User: The target is the bacterial ribonuclease VapC.

Target sequence: MTSPRICVDASLTLKLVLAEPDSPVARCLWSEWEEQDIDVVSPSLWAYEVTSVIRNKVHRGKITSDEGEKAFAIIHKLGVRLIAPPDLHERAWEMAKKLNRPAAYDAHYLALAQTLDCEFWTADERLYNAIRDQLSWVRWLGFCDASVGSTPC

Starting minibinder: SAEEEERRLARELAARLRRIKAERRAREGELKLEEQVRLFFELLDVADESGLSDKKGVGIAIAVVSE

The two are predicted to dock like this:
Amino acid sequence: MTSPRICVDASLTLKLVLAEPDSPVARCLWSEWEEQDIDVVSPSLWAYEVTSVIRNKVHRGKITSDEGEKAFAIIHKLGVRLIAPPDLHERAWEMAKKLNRPAAYDAHYLALAQTLDCEFWTADERLYNAIRDQLSWVRWLGFCDASVGSTPC
Amino acid sequence: SAEEEERRLARELAARLRRIKAERRAREGELKLEEQVRLFFELLDVADESGLSDKKGVGIAIAVVSE
Repeated sequence: MTSPRICVDASLTLKLVLAEPDSPVARCLWSEWEEQDIDVVSPSLWAYEVTSVIRNKVHRGKITSDEGEKAFAIIHKLGVRLIAPPDLHERAWEMAKKLNRPAAYDAHYLALAQTLDCEFWTADERLYNAIRDQLSWVRWLGFCDASVGSTPC
Repeated sequence: SAEEEERRLARELAARLRRIKAERRAREGELKLEEQVRLFFELLDVADESGLSDKKGVGIAIAVVSE
């Protein structure tokens, strides 16, 4: 028996370790995924992106140096499995072309999710809106409502 | 068994983390976003003592913060 699988991007996982308006929703969703024993994956790009974002927030004074150190350590303990299929860059290139995307960074996540036949979850509304009509398996954190009292998210 | 021990450790950790959160809320009321992150980091320090894997400990802390 294989665990169900979801691909996540940096934007969603960063909500778990930062204080942003949708962080409570992200934590609630993550808790549901943990309860369902979901195998959460990302491409190797994820590690570069979370490093860069957290470092940038410290540099710009959005979080303290101590908060940045903790966020960086914790985000790597979430259990996101990094998967690097040998043809991922080629698949990402073709995905970016198909979706008419000017940069292929987000296409790596999409290509991985497509390769693994799983959903892709993002907190990036602009990305979601740009691709939702073409990719039915893309999910956006903004559809979750943490204010619903009878359900964790 | 190893699975039974893990479940026991997880229940003990969750109970301890819930007590910490409840004491914080009793003292400070409803937590703002930054306070939730600081609570989360505090819960993770406690979870590091639990004997659980990093993933399991972090998952429990996320669940407790979200309650």

All structures and binding effects discussed here are computed predictions, not laboratory measurements.

Explain how the binder substitution V65R changes binding to the target.

Expert: It erodes predicted binding severely. V65, in the binder's third helix, only grazes target R27, and with arginine there the binder has no reliably predicted placement. A long, positive side chain beside another arginine may bring both crowding and repulsion. The starting design stays the best so far.

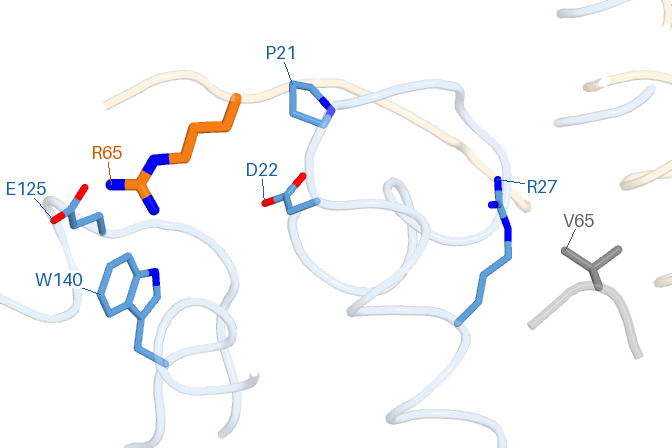
V65R laid onto the earlier design's pose, with the old side chain in gray, the new one in orange and target P21, D22, R27, E125 and W140 in blue. These views use one predicted model apiece and draw its polar contacts as dashes; the text follows the consensus of the predictions, so the two can differ.

User: Is the S66A design an improvement over the starting one?

Expert: Yes, a predicted improvement. S66, near the end of the third helix, brushes target R27 and C28, whereas alanine settles against R27. A small nonpolar group probably suits the hydrocarbon stretch of that arginine better than a hydroxyl does. S66A is carried forward.

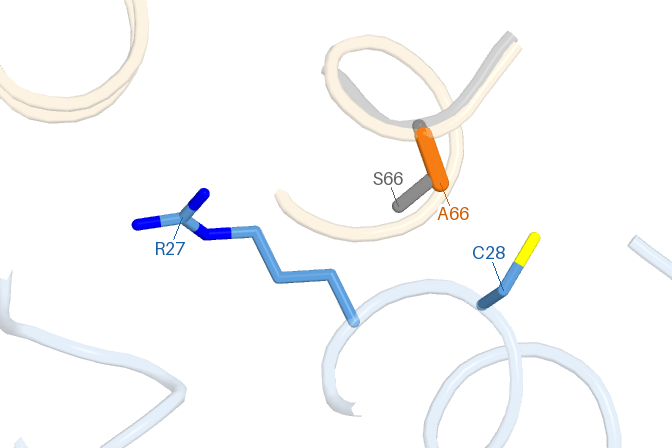
S66A with target R27 and C28.

User: Quick check on A63Y: gain, loss, or wash?

Expert: A large predicted loss. A63, in the third helix, lies at the edge of contact with target S31, and the tyrosine design yields no trustworthy bound arrangement. There may be too little room for a broad, rigid ring, so A63 stays.

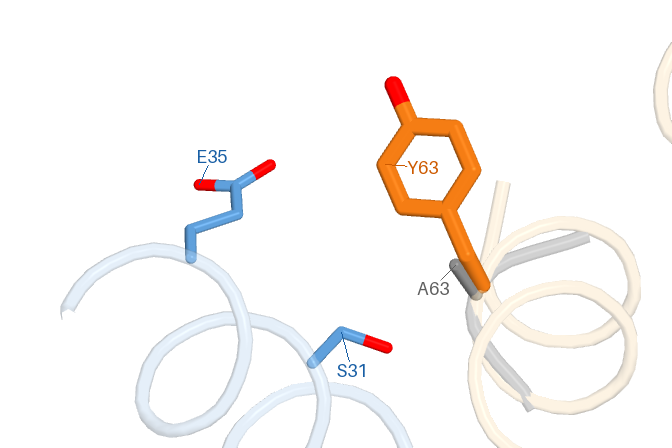
A63Y with target S31 and E35.

User: Describe the binding consequence of A63K.

Expert: None, as modelled. In place of alanine's light touch on target S31, lysine forms a salt bridge with target E35, yet the design is about level with the best so far. A flexible chain can presumably bend toward solvent where a ring cannot, and an exposed charge pair often adds little because water already satisfies both partners. The substitution is not kept.

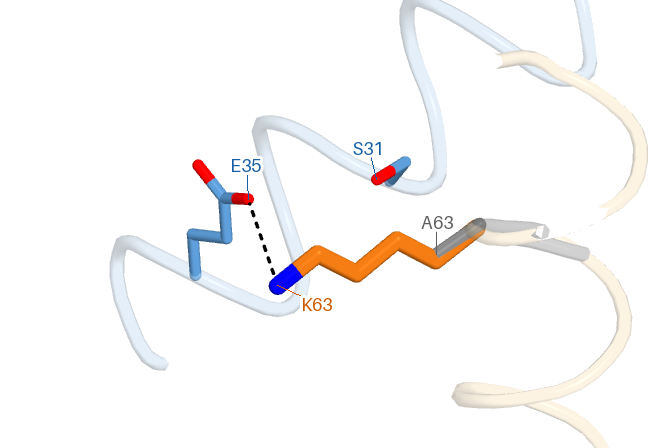
A63K with target S31 and E35.

User: Does binding survive L33Y intact?

Expert: Yes, it is predicted to stay about the same. L33, at the start of the second helix, rests on the target loop formed by A19, E20 and P21, and on nearby P24. Tyrosine covers the same residues, although binder V65 loses its packing against target R27. This patch seems to accept either large side chain, and L33 is retained.

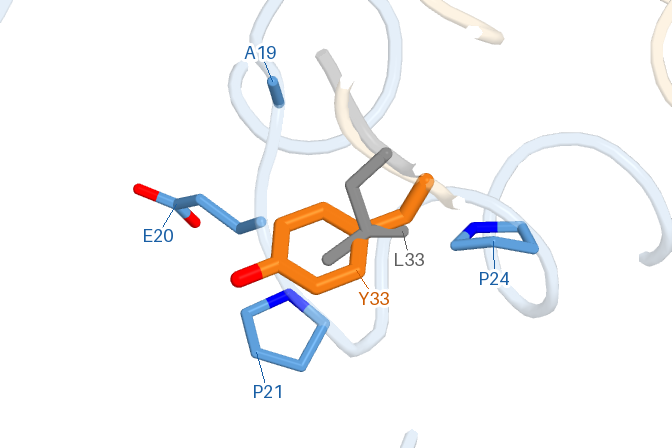
L33Y with target A19, E20, P21 and P24.

User: Could you say whether I62D is a favorable change?

Expert: No, it is predicted to be highly unfavorable. I62, in the third helix, lies against target R27 and W30, and with aspartate the binder cannot be placed with confidence. The likely cause is that a short, charged group gives up nonpolar packing against the tryptophan and is costly to remove from water. I62 stays.

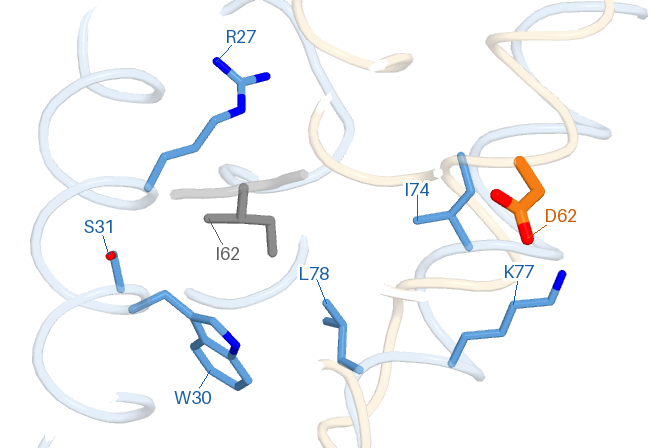
I62D laid onto the earlier design's pose, with target R27, W30, S31, I74, K77 and L78.

User: Briefly, how does E67Q in the binder change binding?

Expert: It leaves predicted binding much as it is. E67, the binder's last residue, sits in a loop and has no lasting contact with the target. Glutamine just reaches target C153, while binder V65 loses its packing on target R27. The charge at this tip appears to matter little, and the substitution is dropped.

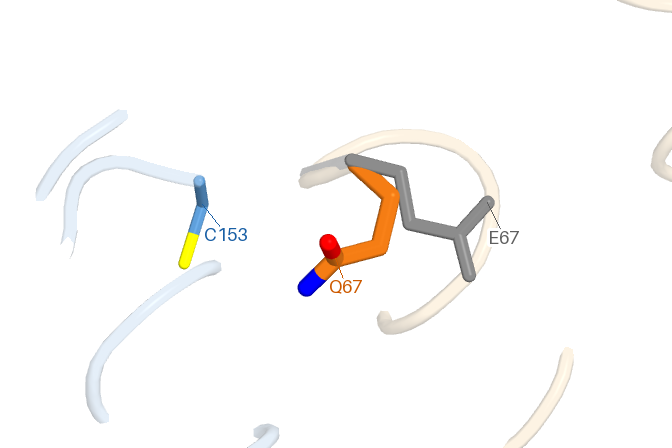
Binder E67Q with target C153.

User: Is F41L an improvement over the best design so far?

Expert: No, it is a big step backward in the predictions. F41, in the second helix, spans target E67, K70 and I74, but leucine reaches only K70. Binder V37 also loses target L18, and binder V65 loses target R27. The broad aromatic ring seems to be needed to cover this target helix, and it may steady the rest of the interface too. F41 stays.

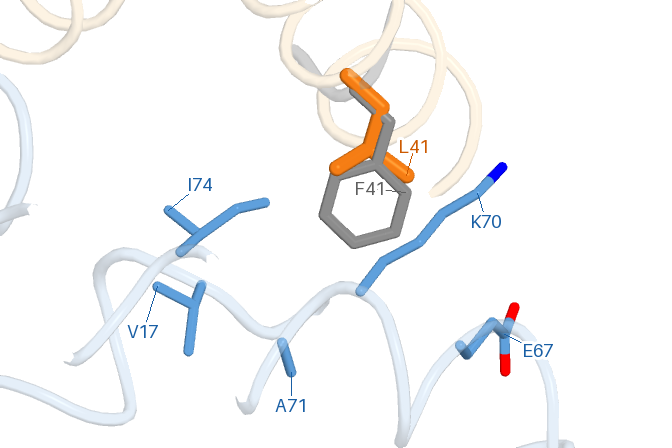
F41L with target V17, E67, K70, A71 and I74.

User: And F40L: gain, loss, or wash?

Expert: A large predicted gain. F40, in the second helix, presses on target V17 and I74, whereas leucine only skims target L16, V17 and R27. Meanwhile binder Q36 gains a hydrogen bond to target R27. Leucine's own lighter contacts do not explain the gain, but the ring may have been propping the surfaces apart. F40L joins S66A in the best design so far.

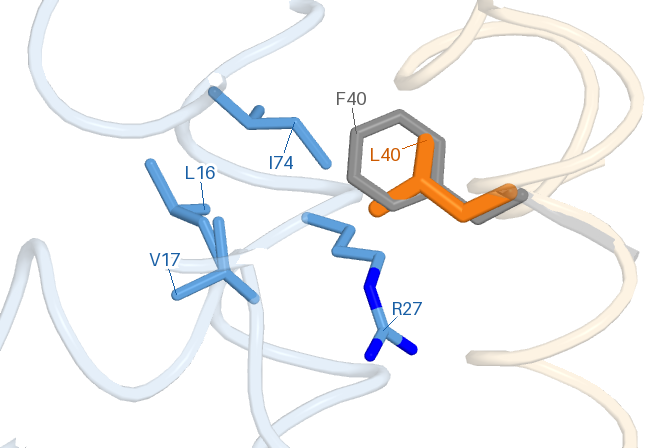
F40L with target L16, V17, R27 and I74.

User: What is the binding consequence of K32S?

Expert: None, by prediction. K32 sits in the loop just before the binder's second helix, and neither lysine nor serine holds a contact with the target. That probably explains why losing the length and charge makes so little difference. K32 is retained.

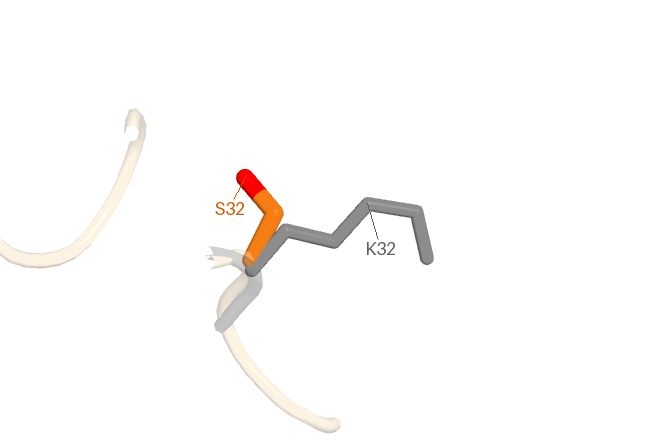
K32S, with no target residue close enough to be drawn.

User: Does binding come through A66L intact?

Expert: No, it is predicted to weaken. In the best design so far, A66 lies against target R27 and C28, and leucine does likewise. Binder F41 gains target A71, but binder I62 loses target W30 and binder V65 loses target R27. The extra bulk may lever the third helix away from its other partners, so A66 stays.

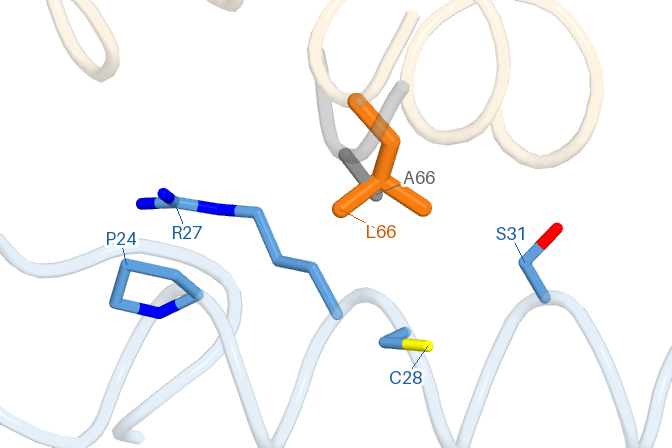
A66L with target P24, R27, C28 and S31.

User: Would A14M be a favorable change for binding?

Expert: It is neutral in the predictions. A14 belongs to the binder's first helix, which lies outside the interface, and neither alanine nor methionine makes steady contact with the target. The added nonpolar surface apparently has nothing on VapC to meet, and the substitution is not kept.

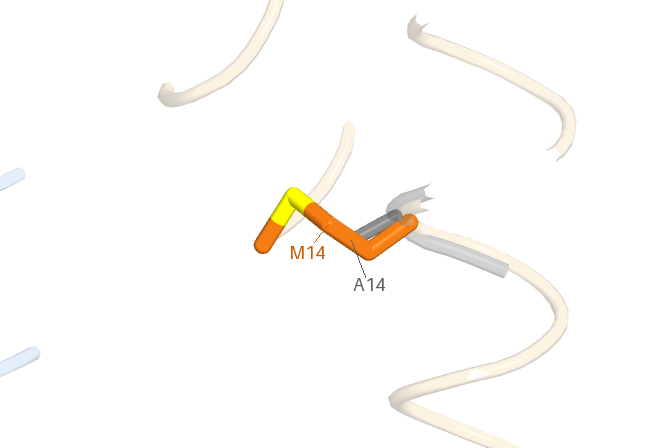
A14M, with no target residue close enough to be drawn.

User: Explain briefly what L44A does to binding.

Expert: It boosts predicted binding. L44, in the second helix, rests on target I74, and alanine keeps that contact. Nearby, binder V37 and L40 gain packing against target V17, and binder F41 gains target A71. A shorter side chain probably lets the helix sit closer, so that its neighbors fit more snugly. L44A is carried forward with F40L and S66A.

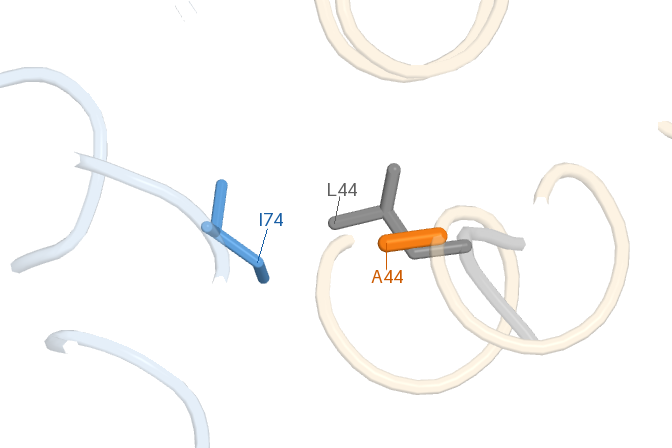
L44A with target I74.

User: Does D54S improve on the best design so far?

Expert: No, it is predicted to be on par. D54, early in the third helix, leans on target K77, and serine does the same. The contact seems not to depend on a negative charge at this position. D54 is retained.

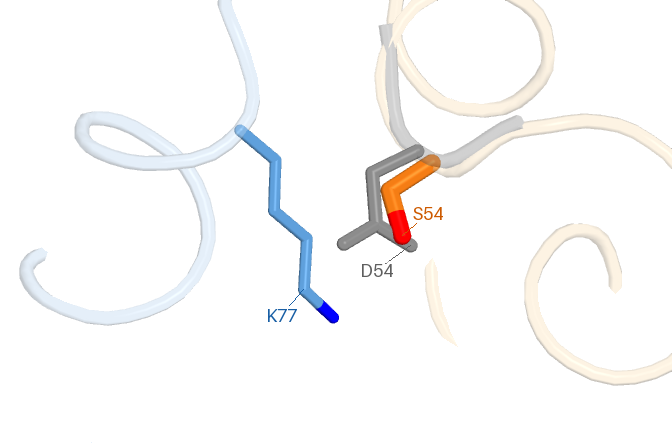
D54S with target K77.

User: Quick check on I62D, now in the design carrying F40L and L44A: gain, loss, or wash?

Expert: Again a large predicted loss. I62 still sits against target R27 and W30, and aspartate again leaves no dependable model of the complex. The better fit of the second helix apparently cannot make up for a charge at this nonpolar contact. I62 stays.

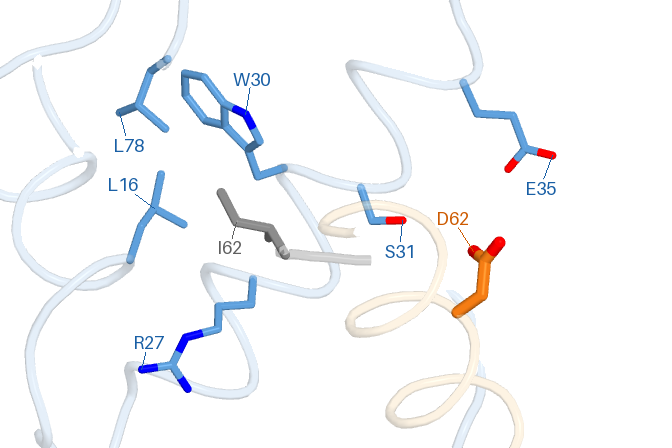
I62D laid onto the earlier design's pose, with target L16, R27, W30, S31, E35 and L78.

User: Give the binding consequence of F41Y.

Expert: None, as computed. Tyrosine keeps phenylalanine's contacts with target E67, K70, A71 and I74, and adds a hydrogen bond to the backbone of target V17. Binder V58 gains target I74, but binder L33, L40 and V65 lose their packing on target A19, V17 and R27, respectively. These changes may cancel out. Set beside F41L, the result suggests that the ring is what matters. F41 is retained.

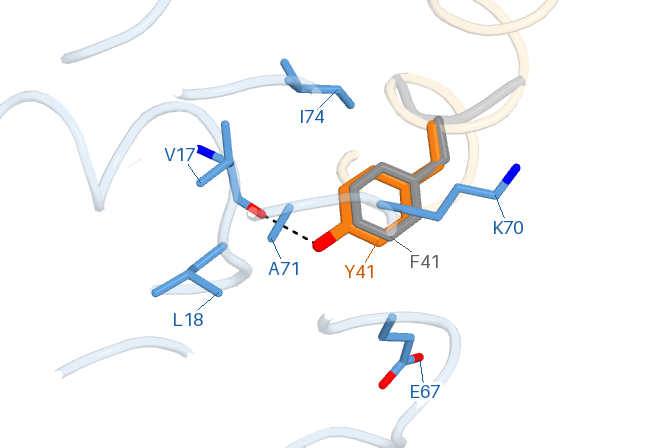
F41Y with target V17, L18, E67, K70, A71 and I74.

User: Does binding survive D45R?

Expert: Yes, essentially intact in the predictions. D45, in the second helix, forms a salt bridge with target K70, while arginine finds no stable partner on the target. The bridge evidently contributes little, and the flexible arginine can probably turn away from the lysine's like charge. The substitution is not kept.

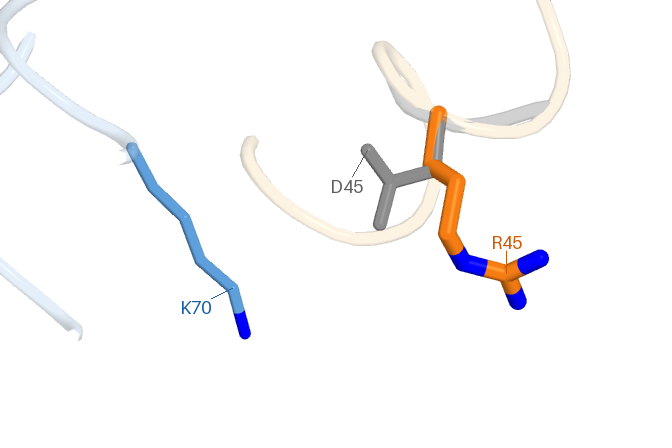
D45R with target K70.

User: Is K32T favorable for binding the target?

Expert: It is predicted to be neither favorable nor harmful. Like lysine and serine, threonine at this binder loop position makes no persistent contact with the target, which likely explains the tolerance. K32 stays.

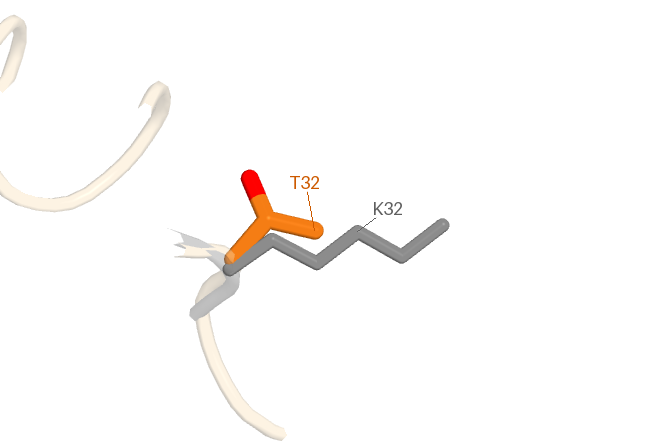
K32T, with no target residue close enough to be drawn.

User: How does I62Y change binding?

Expert: It erodes predicted binding. Isoleucine lies against target R27 and W30. Tyrosine keeps R27, gives up W30 and reaches target L16, I74 and L78, with a hydrogen bond to the L16 backbone. Elsewhere, binder V37 and L40 lose their packing on target V17, and binder A66 loses target R27. The ring seems to win its new contacts at the expense of the surrounding fit, so I62 stays.

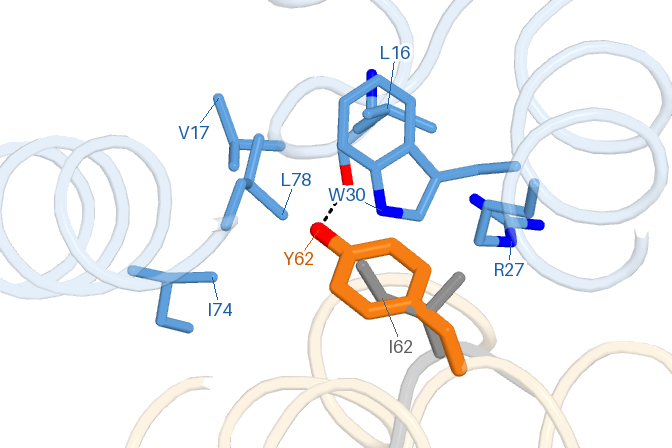
I62Y with target L16, V17, R27, W30, I74 and L78.

User: Which design is best overall?

Expert: The one combining F40L, L44A and S66A. It is predicted to bind far better than the start, and its interface is modelled with confidence.

Final sequence: SAEEEERRLARELAARLRRIKAERRAREGELKLEEQVRLLFELADVADESGLSDKKGVGIAIAVVAE

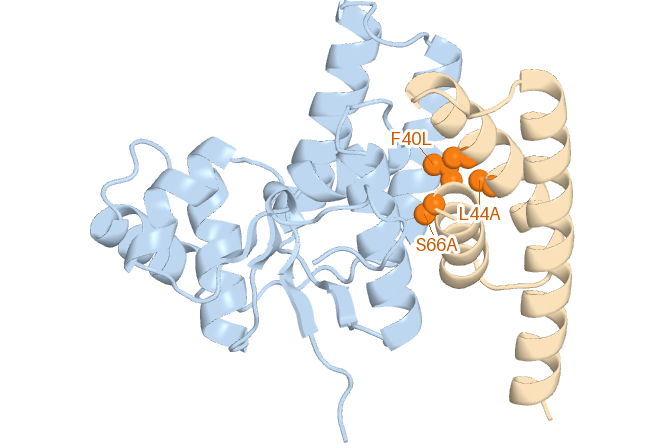
The whole final complex, with the target in pale blue, the binder in pale orange and the side chains changed by F40L, L44A and S66A as orange spheres.

User: What does this target want from a binder?

Expert: The predictions favor close, largely nonpolar packing by the binder's second and third helices. Binder position 41 needs an aromatic ring, phenylalanine or tyrosine, across target E67, K70, A71 and I74. Position 62 does best with isoleucine against target R27 and W30.

Around these anchors, modest size is favored: leucine at 40 beside target V17, alanine at 44 over target I74, and alanine at 66 against target R27 and C28. Leucine or tyrosine serves at 33, on the target loop around A19. Binder V37 packs along target V17 to A19 and binder Q36 hydrogen-bonds to target R27, though neither is varied in these designs.

The charge pairs that are varied matter little, since adding one at 63 or removing one at 45 leaves predicted binding about level. The salt bridges from binder D48 to target K77 and from binder K55 to target E34 remain untested. Binder positions 14, 32, 54 and 67 tolerate the substitutions tried.

The predictions argue most strongly against aspartate at 62, leucine at 41, tyrosine at 63 and arginine at 65. They also disfavor extra bulk at 40, 44, 62 and 66, where a larger side chain can touch the target well and still cost its neighbors their contacts.